Side-chain swaps in a minibinder against a Bacillaceae HD domain-containing protein

The binder covered a mostly helical surface of its target, an HD domain-containing protein from Bacillaceae. On that surface, a patch of aliphatic side chains adjoined a helix with exposed glycines, and histidines and acidic residues lay along the border.

Target sequence: MANEQVLTAQQVIDKAREYLSAEHIQFIERAYEYAENAHKEQYRKSGEPYIIHPIQVAGILVDLEMDPSTIAGGFLHDVVEDTDVTLQDLKRAF

Starting binder, a 70-residue design with three helices: QSEEEREERRVDVLMIILAGESTDEIEREARAIGRFLARARRAGVLPPDFVEGFARFHRLMVRVVERRRQ

Co-folded model of the target and the binder:
């Protein structure tokens, strides 16, 4: 999705801090950590960790200055489709 | 500003952000987002504000594909 440079979750979250409260940042951090854990040991065909893709999506959302729930969706949207996690599991966690 | 004007500005920005991606890759991502939203709406277990917020992002992605193919 994004450019050739590997975007990090820290870079995305730091950018979000420029316009979101600390409470909203904690929420987004929880979403990232959940997604990273759910995608651990998953890799794309290119060999890179799968978590890179959700990070790129969340980065786009931060560049658009979207609300915290939408940014969390960027981290989480593939979790249900690509892992054993269910929508009910997400509801319990968030 | 109107909701339509905000959406148009975000589409303009997204076109710039995604300039290096192929239209096919953008469309594949838009379809994945769409599948997630369809599942979330059917299940009805996630907060409506979250679903609608992410639906706005889906619309932006679809708009980018449409502009690229005009």
């Amino acid at each position: 999705m994004a450019n050739e440079q590997v975007l990090t979750a820290q870079q995305v979250i730091d950018k979000a801090r420029e316009y979101l409260s600390a409470e909203h940042i904690q929420f987004i951090e929880r979403a990232y950590e959940y997604a990273e854990n759910a995608h651990k040991e998953q890799y794309r065909k290119s060999g890179e960790p799968y978590i890179i893709h959700p990070i790129q999506v969340a980065g786009i959302l931060v560049d658009l200055e979207m609300d915290p729930s939408t940014i969390a969706g960027g981290f989480l949207h593939d979790v249900v489709e690509d892992t054993d996690v269910t929508l009910q599991d997400l509801k319990r966690a968030f | 500003q109107s909701e339509e004007e905000r959406e148009e500005r975000r589409v303009d920005v997204l076109m710039i952000i995604l300039a290096g991606e192929s239209t096919d890759e953008i469309e594949r991502e838009a379809r994945a987002i769409g599948r997630f939203l369809a599942r979330a709406r059917r299940a009805g277990v996630l907060p409506p504000d979250f679903v609608e917020g992410f639906a706005r992002f889906h619309r932006l992605m679809v708009r980018v594909v449409e502009r690229r193919r005009q």

All structures described here, and all gains, losses and unchanged outcomes, were estimated by computation and not measured. In each round, a script made swaps in the template, meaning the best binder design up to that point.

Round 1 put aspartate in place of Glu29, in the binder's second helix, and was predicted to destabilize the complex. Glutamate had hydrogen-bonded to target His53 and His77. Aspartate is one methylene shorter and may have fallen short of them, but the variant could not be placed reliably on the target. The starting design remained the template.

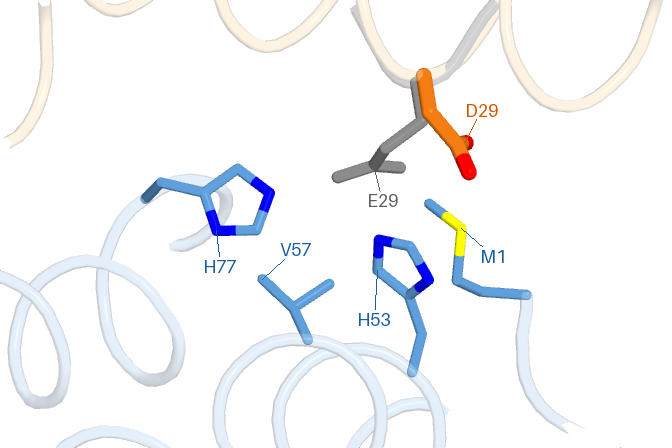
Aspartate (orange) in place of binder Glu29 (gray), overlaid on the earlier design's pose, with target Met1, His53, Val57 and His77 in blue. Each close-up shows one of several predicted models, with close polar atoms joined by dashes; the discussion ignores those that don't recur across predictions.

In round 2, lysine in place of Val13, in the first helix, was expected to enhance affinity greatly. Valine had rested against target Leu64. Lysine kept that contact and added a hydrogen bond to the backbone of target Asp63. Its hydrocarbon stem probably did the valine's job while its amine reached a carbonyl oxygen. This design became the template.

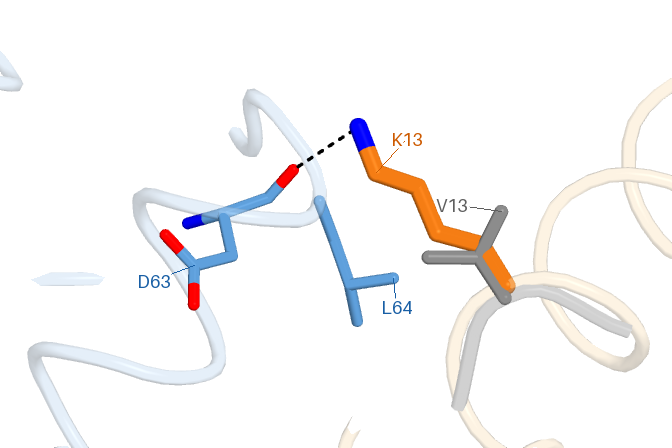
Lysine in place of binder Val13, with target Asp63 and Leu64.

Round 3 tried methionine in place of Phe54, in the third helix, and predicted affinity hardly changed. The ring had covered target Thr70, Gly73, Gly74 and His77, whereas methionine met only Gly73. New contacts from binder Phe50 to target Ala72 and from binder Leu60 to target Met66 may have compensated. The template stayed as it was.

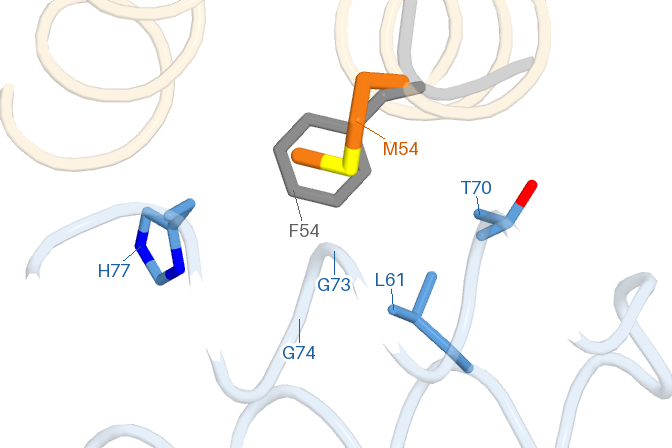
Methionine in place of binder Phe54, with target Thr70, Gly73, Gly74 and His77.

Glutamine in place of Phe36, in the second helix, was predicted in round 4 to destabilize the complex severely. Glutamine preserved the ring's contact with target His77 and hydrogen-bonded to Asp78, but binder Phe54 lost target Thr70 and Gly74. A polar bond apparently could not replace aromatic bulk that supported the neighboring packing, and the swap was dropped.

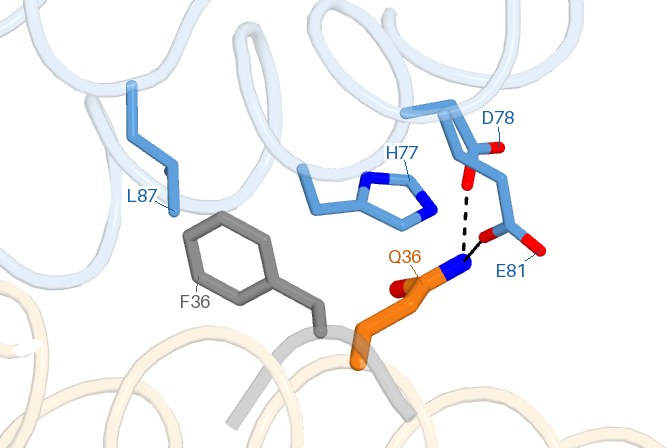
Glutamine in place of binder Phe36, with target His77, Asp78, Glu81 and Leu87.

Round 5 combined arginine in place of Ile17, in the first helix, with methionine in place of Phe54, and was expected to reduce affinity. Position 17 exchanged target Leu64 for Ile60 and a salt bridge to Asp63, while methionine again reached only target Gly73. Since methionine alone had been neutral, arginine was the likelier cause, perhaps because it brought charge onto a nonpolar patch. Neither swap was kept.

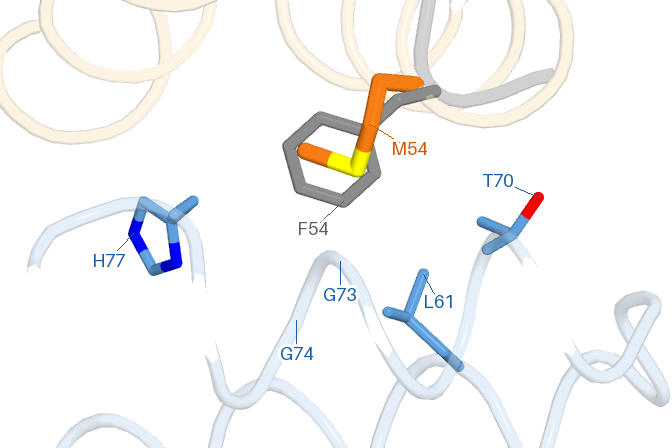
Methionine in place of binder Phe54, with target Leu61, Gly73, Gly74 and His77.

In round 6, arginine in place of Lys13 and valine in place of Phe57 were predicted to destabilize the complex strongly. Arginine stayed against target Leu64 but lacked the bond to the Asp63 backbone. In the third helix, phenylalanine had pressed against target Val57 and Leu61, whereas the smaller valine only grazed the surface. The binder also shifted position. Either loss could have mattered, and both swaps were discarded.

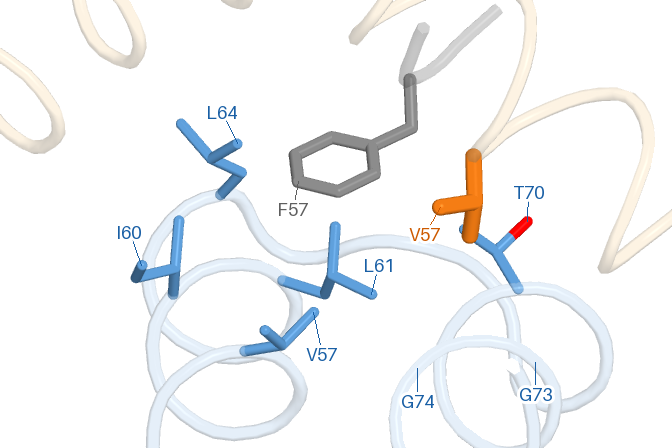
Valine in place of binder Phe57, with target Val57, Ile60, Leu61 and Leu64.

Round 7 placed alanine in place of Val45, in the loop after the second helix, with little effect on predicted stability. Valine had touched target Leu87. Alanine touched target Lys91 instead, which binder Leu46 released. This loop position seemed undemanding about size, and the template was unchanged.

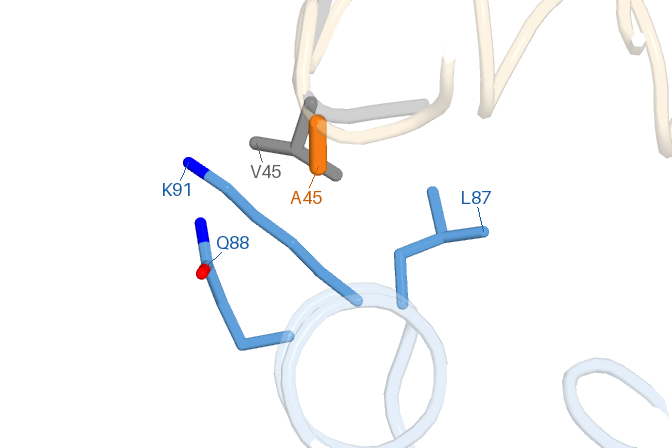
Alanine in place of binder Val45, with target Leu87, Gln88 and Lys91.

Serine in place of Ala32 and methionine in place of Phe54, tested in round 8, left expected affinity about level. Alanine, in the second helix, had lacked a stable partner, while serine hydrogen-bonded to target Asp78. Methionine retained target Gly73 and His77 but not Thr70 or Gly74. The new bond may have done little more than replace bonds to water. The pair was not adopted.

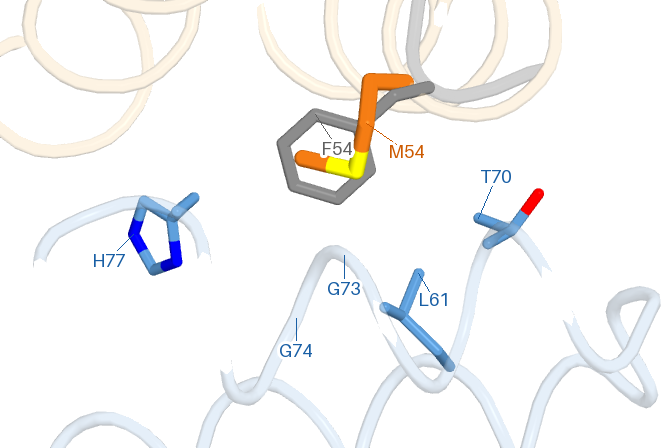
Methionine in place of binder Phe54, shown with target Thr70, Gly73, Gly74 and His77.

Round 9 introduced lysine in place of Gly53, in the third helix, and was predicted neither to stabilize nor to destabilize the complex appreciably. Glycine had skimmed target Thr70, and lysine lay against target Asp67. Meanwhile, binder Arg10 lost its hydrogen bonds to the backbone of target Leu64 and Glu65, possibly canceling any benefit. The template kept glycine.

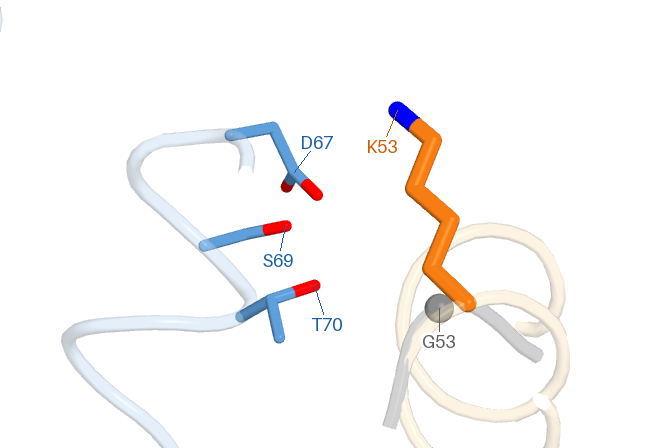
Lysine in place of binder Gly53, with target Asp67, Ser69 and Thr70.

In round 10, tyrosine in place of Ile17 was expected to reduce affinity sharply. Isoleucine had contacted target Leu64, whereas tyrosine met Ile60 and hydrogen-bonded to Asp63. Binder Lys13 and Arg10 lost their bonds to the target backbone at Asp63 and Glu65, respectively. The bulky ring plausibly made its own bond at its neighbors' expense, and it was rejected.

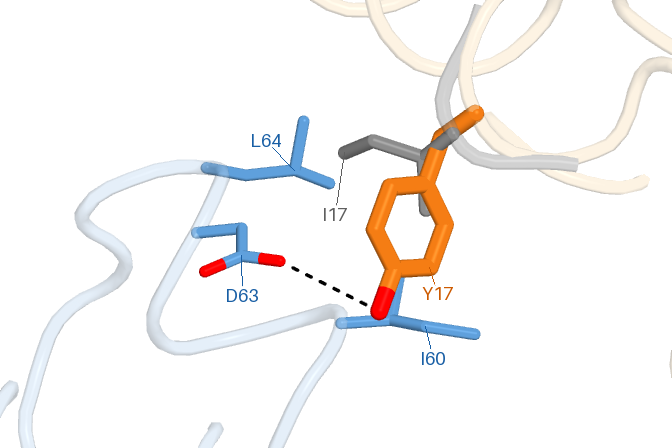
Tyrosine in place of binder Ile17, with target Ile60, Asp63 and Leu64.

Round 11 paired methionine in place of Phe50 with methionine in place of Phe54, and was predicted to stabilize the complex substantially. Met50 kept target Ser69 and Gly73 and added Ala72. Met54, a helical turn away, covered target Gly73, Gly74 and His77, giving up Thr70. Binder Arg39 also settled against target Glu81.

Glycines leave a helix backbone exposed, and the flexible chains may have fitted that shallow surface better together than the rigid rings had. Because Met54 alone had been neutral, the gain appeared to need Met50, although Met50 was never tested without it. The double swap became the template.

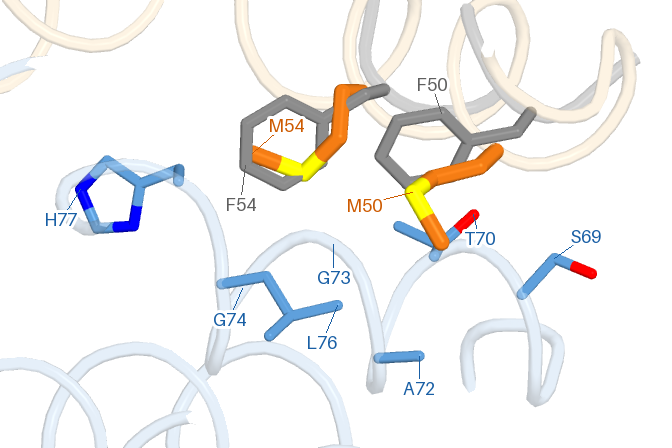
Methionines in place of binder Phe50 and Phe54, with target Ser69, Ala72, Gly73, Gly74 and His77.

Threonine in place of Met54, in round 12, was expected to reduce affinity greatly. Where methionine had spanned target Gly73, Gly74 and His77, threonine scarcely reached Gly73. Binder Met50 also lost target Ser69 and Ala72, and binder Phe57 lost target Ile60. Glycine offers no side chain to meet, so the binder probably had to supply the length. Met54 stayed.

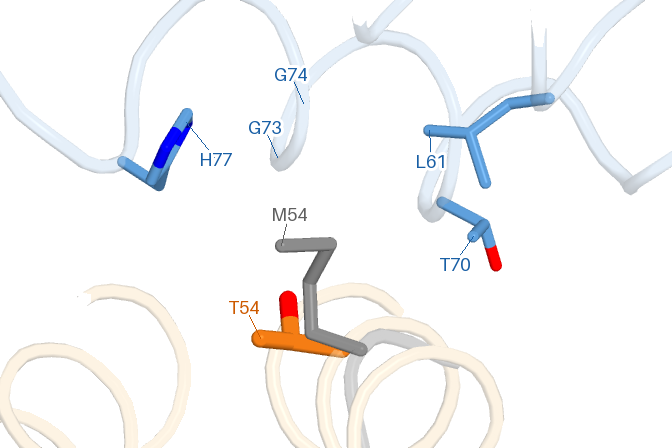
Threonine in place of binder Met54, with target Gly73, Gly74 and His77.

Round 13 tested valine in place of Glu21 and tyrosine in place of Ile26, which together were predicted to destabilize the complex markedly. From the first loop, glutamate had contacted target Met1 and Ala2 and hydrogen-bonded to the Ala2 backbone. Valine, whose side chain cannot form that bond, touched target Ile51 instead, and binder Glu29 lost its bond to target His53. Position 26, in the second helix, had no lasting target contact in either form, though tyrosine could have disturbed the binder's fold. Both swaps were dropped.

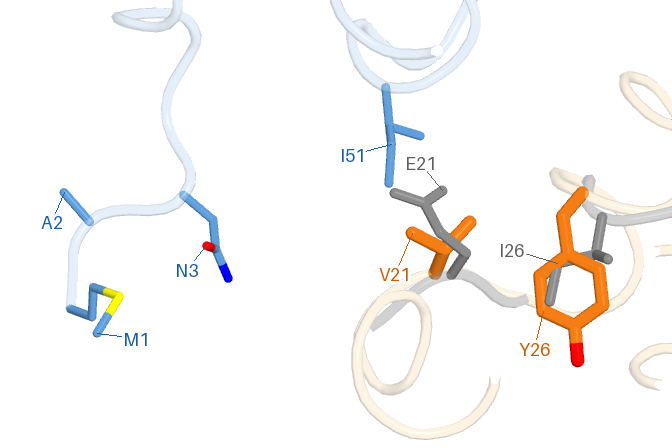
Valine in place of binder Glu21 and tyrosine in place of binder Ile26, with target Met1, Ala2, Asn3 and Ile51.

In round 14, isoleucine in place of Leu18 and valine in place of Arg35 were expected to reduce affinity. Position 18, in the first helix, moved from target Met1 to Ile60. Position 35, in the second, lost its salt bridge to target Glu81, and binder Arg10 lost its bonds to the target backbone. The missing charge pair or the altered packing could each explain the result, and neither swap was retained.

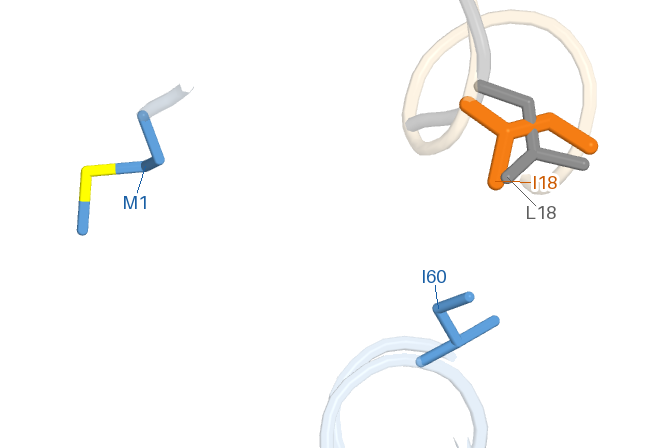
Isoleucine in place of binder Leu18, with target Met1 and Ile60.

Round 15 brought alanine in place of Val45 and glutamate in place of Asp49, with essentially no change in predicted stability. Alanine touched target Leu87 and Lys91, as valine did in this template. At the start of the third helix, glutamate rested on target Ser69, which aspartate had only brushed. Both positions seemed tolerant, and the template stood.

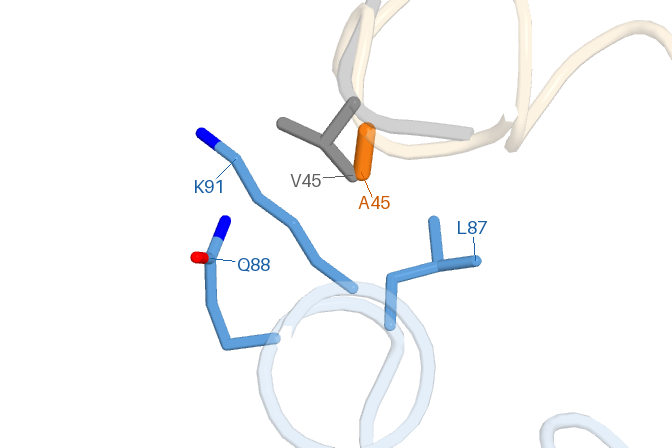
Alanine in place of binder Val45, shown with target Leu87, Gln88 and Lys91.

Histidine in place of Ile17 and asparagine in place of Glu25 were predicted in round 16 to destabilize the complex considerably. Histidine left target Ile60 and Leu64 for Asp63, and binder Leu14 and Phe57 also lost packing on that patch. Position 25, in the second helix, had no consistent partner before or after. The swaps were not separated, but the result fitted a preference for an aliphatic residue at position 17. The pair was discarded.

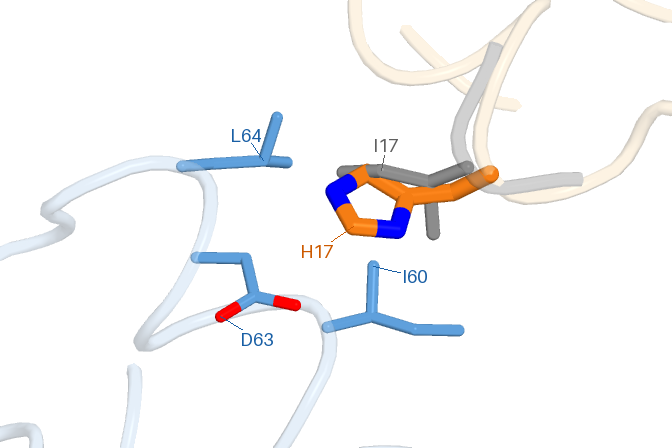
Histidine in place of binder Ile17, with target Ile60, Asp63 and Leu64.

Round 17 put phenylalanine in place of Leu14, in the first helix, and was expected to reduce affinity steeply. The ring kept leucine's contact with target Leu64 and added Ile60. However, binder Arg10 lost its packing against target Leu64 and its backbone bonds to Leu64 and Glu65. The extra bulk may have wedged that part of the helix away, and leucine was retained.

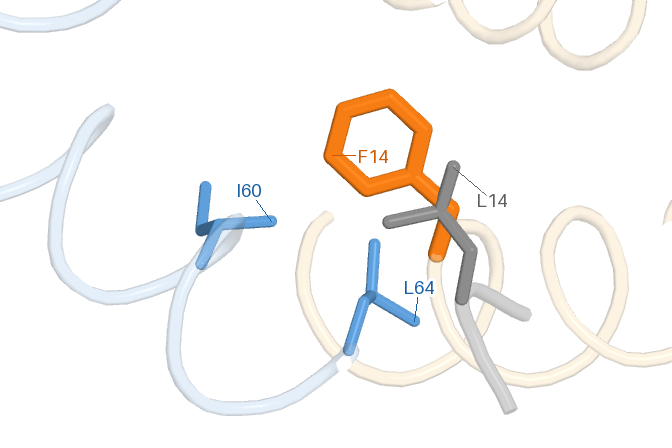
Phenylalanine in place of binder Leu14, with target Ile60 and Leu64.

In round 18, leucine in place of Met50 and glutamate in place of Leu60, both in the third helix, were predicted to destabilize the complex. Leucine held target Ser69 and Gly73 but missed Ala72, and binder position 60 remained at the fringe of target Leu64. Binder Arg10 lost its backbone bonds, and binder Arg39 its salt bridge to target Glu81. Shorter reach or a charge near the nonpolar patch might have been responsible. Neither swap was carried forward.

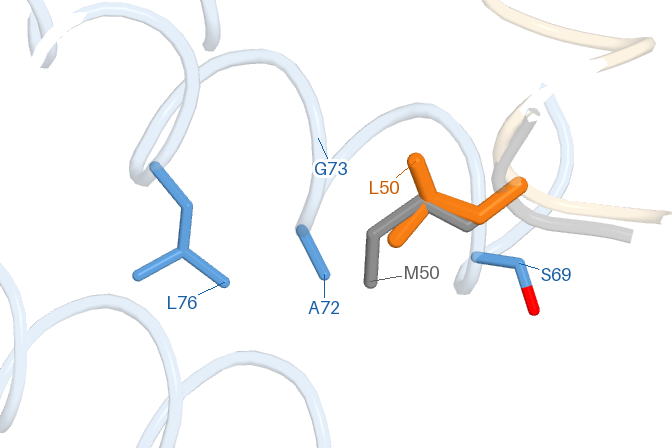
Leucine in place of binder Met50, with target Ser69, Ala72, Gly73 and Leu76.

Round 19 tried methionine in place of Glu21 and alanine in place of Asp49, and expected affinity was about the same. Methionine gave up target Met1 and Ala2, while alanine, like aspartate, made only glancing contact. Binder Arg10 lost contacts too, but new packing by binder Ile17, Leu18 and Arg35 may have compensated. The Glu21 contacts thus looked dispensable, so their loss alone did not explain round 13. The template was kept.

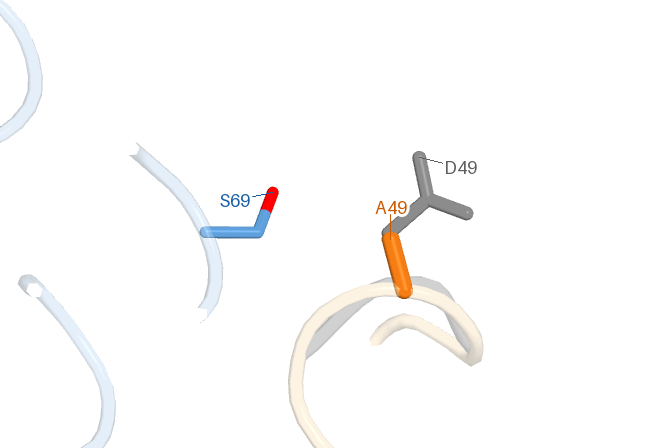
Alanine in place of binder Asp49, with target Ser69.

The best design overall was the template from round 11, with lysine in place of Val13 and methionines in place of Phe50 and Phe54. Together these swaps were expected to enhance affinity greatly over the start, and the interface was modelled with confidence.

Final binder sequence: QSEEEREERRVDKLMIILAGESTDEIEREARAIGRFLARARRAGVLPPDMVEGMARFHRLMVRVVERRRQ

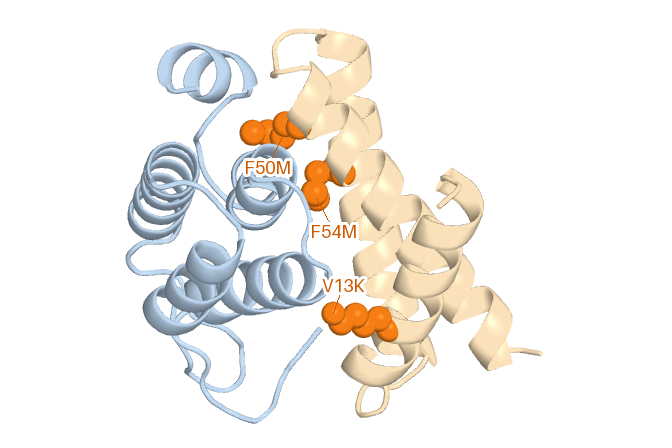
The whole final complex, with the target in pale blue, the binder in pale orange and side chains that differ from the start as orange spheres.

Over target Val57, Ile60, Leu61 and Leu64, the predictions favored a fitted nonpolar cover, made of aliphatic side chains at binder positions 14 and 17 and probably a large ring at binder position 57. Beside it they favored long basic residues that reached the target backbone, namely Lys13 and, by inference, Arg10. The target helix bearing Gly73 and Gly74 was best matched by long, flexible methionines at both binder positions 50 and 54. Around target His53 and His77, the preferred binder residues were glutamate at 29 and phenylalanine at 36. Binder Arg35 and Arg39 paired with target Glu81, though neither was tested alone.

The predictions disfavored a short side chain at binder position 29 or 54, an aromatic ring at 14, glutamine at 36, and designs with a bulky polar or charged residue at 17. Binder positions 32, 45, 49 and 53 tolerated the swaps tried without clear benefit. New bonds to the side chains of target Asp63 or Asp78 never came with a predicted gain, and the favored designs extended their reach while largely preserving the packing around them.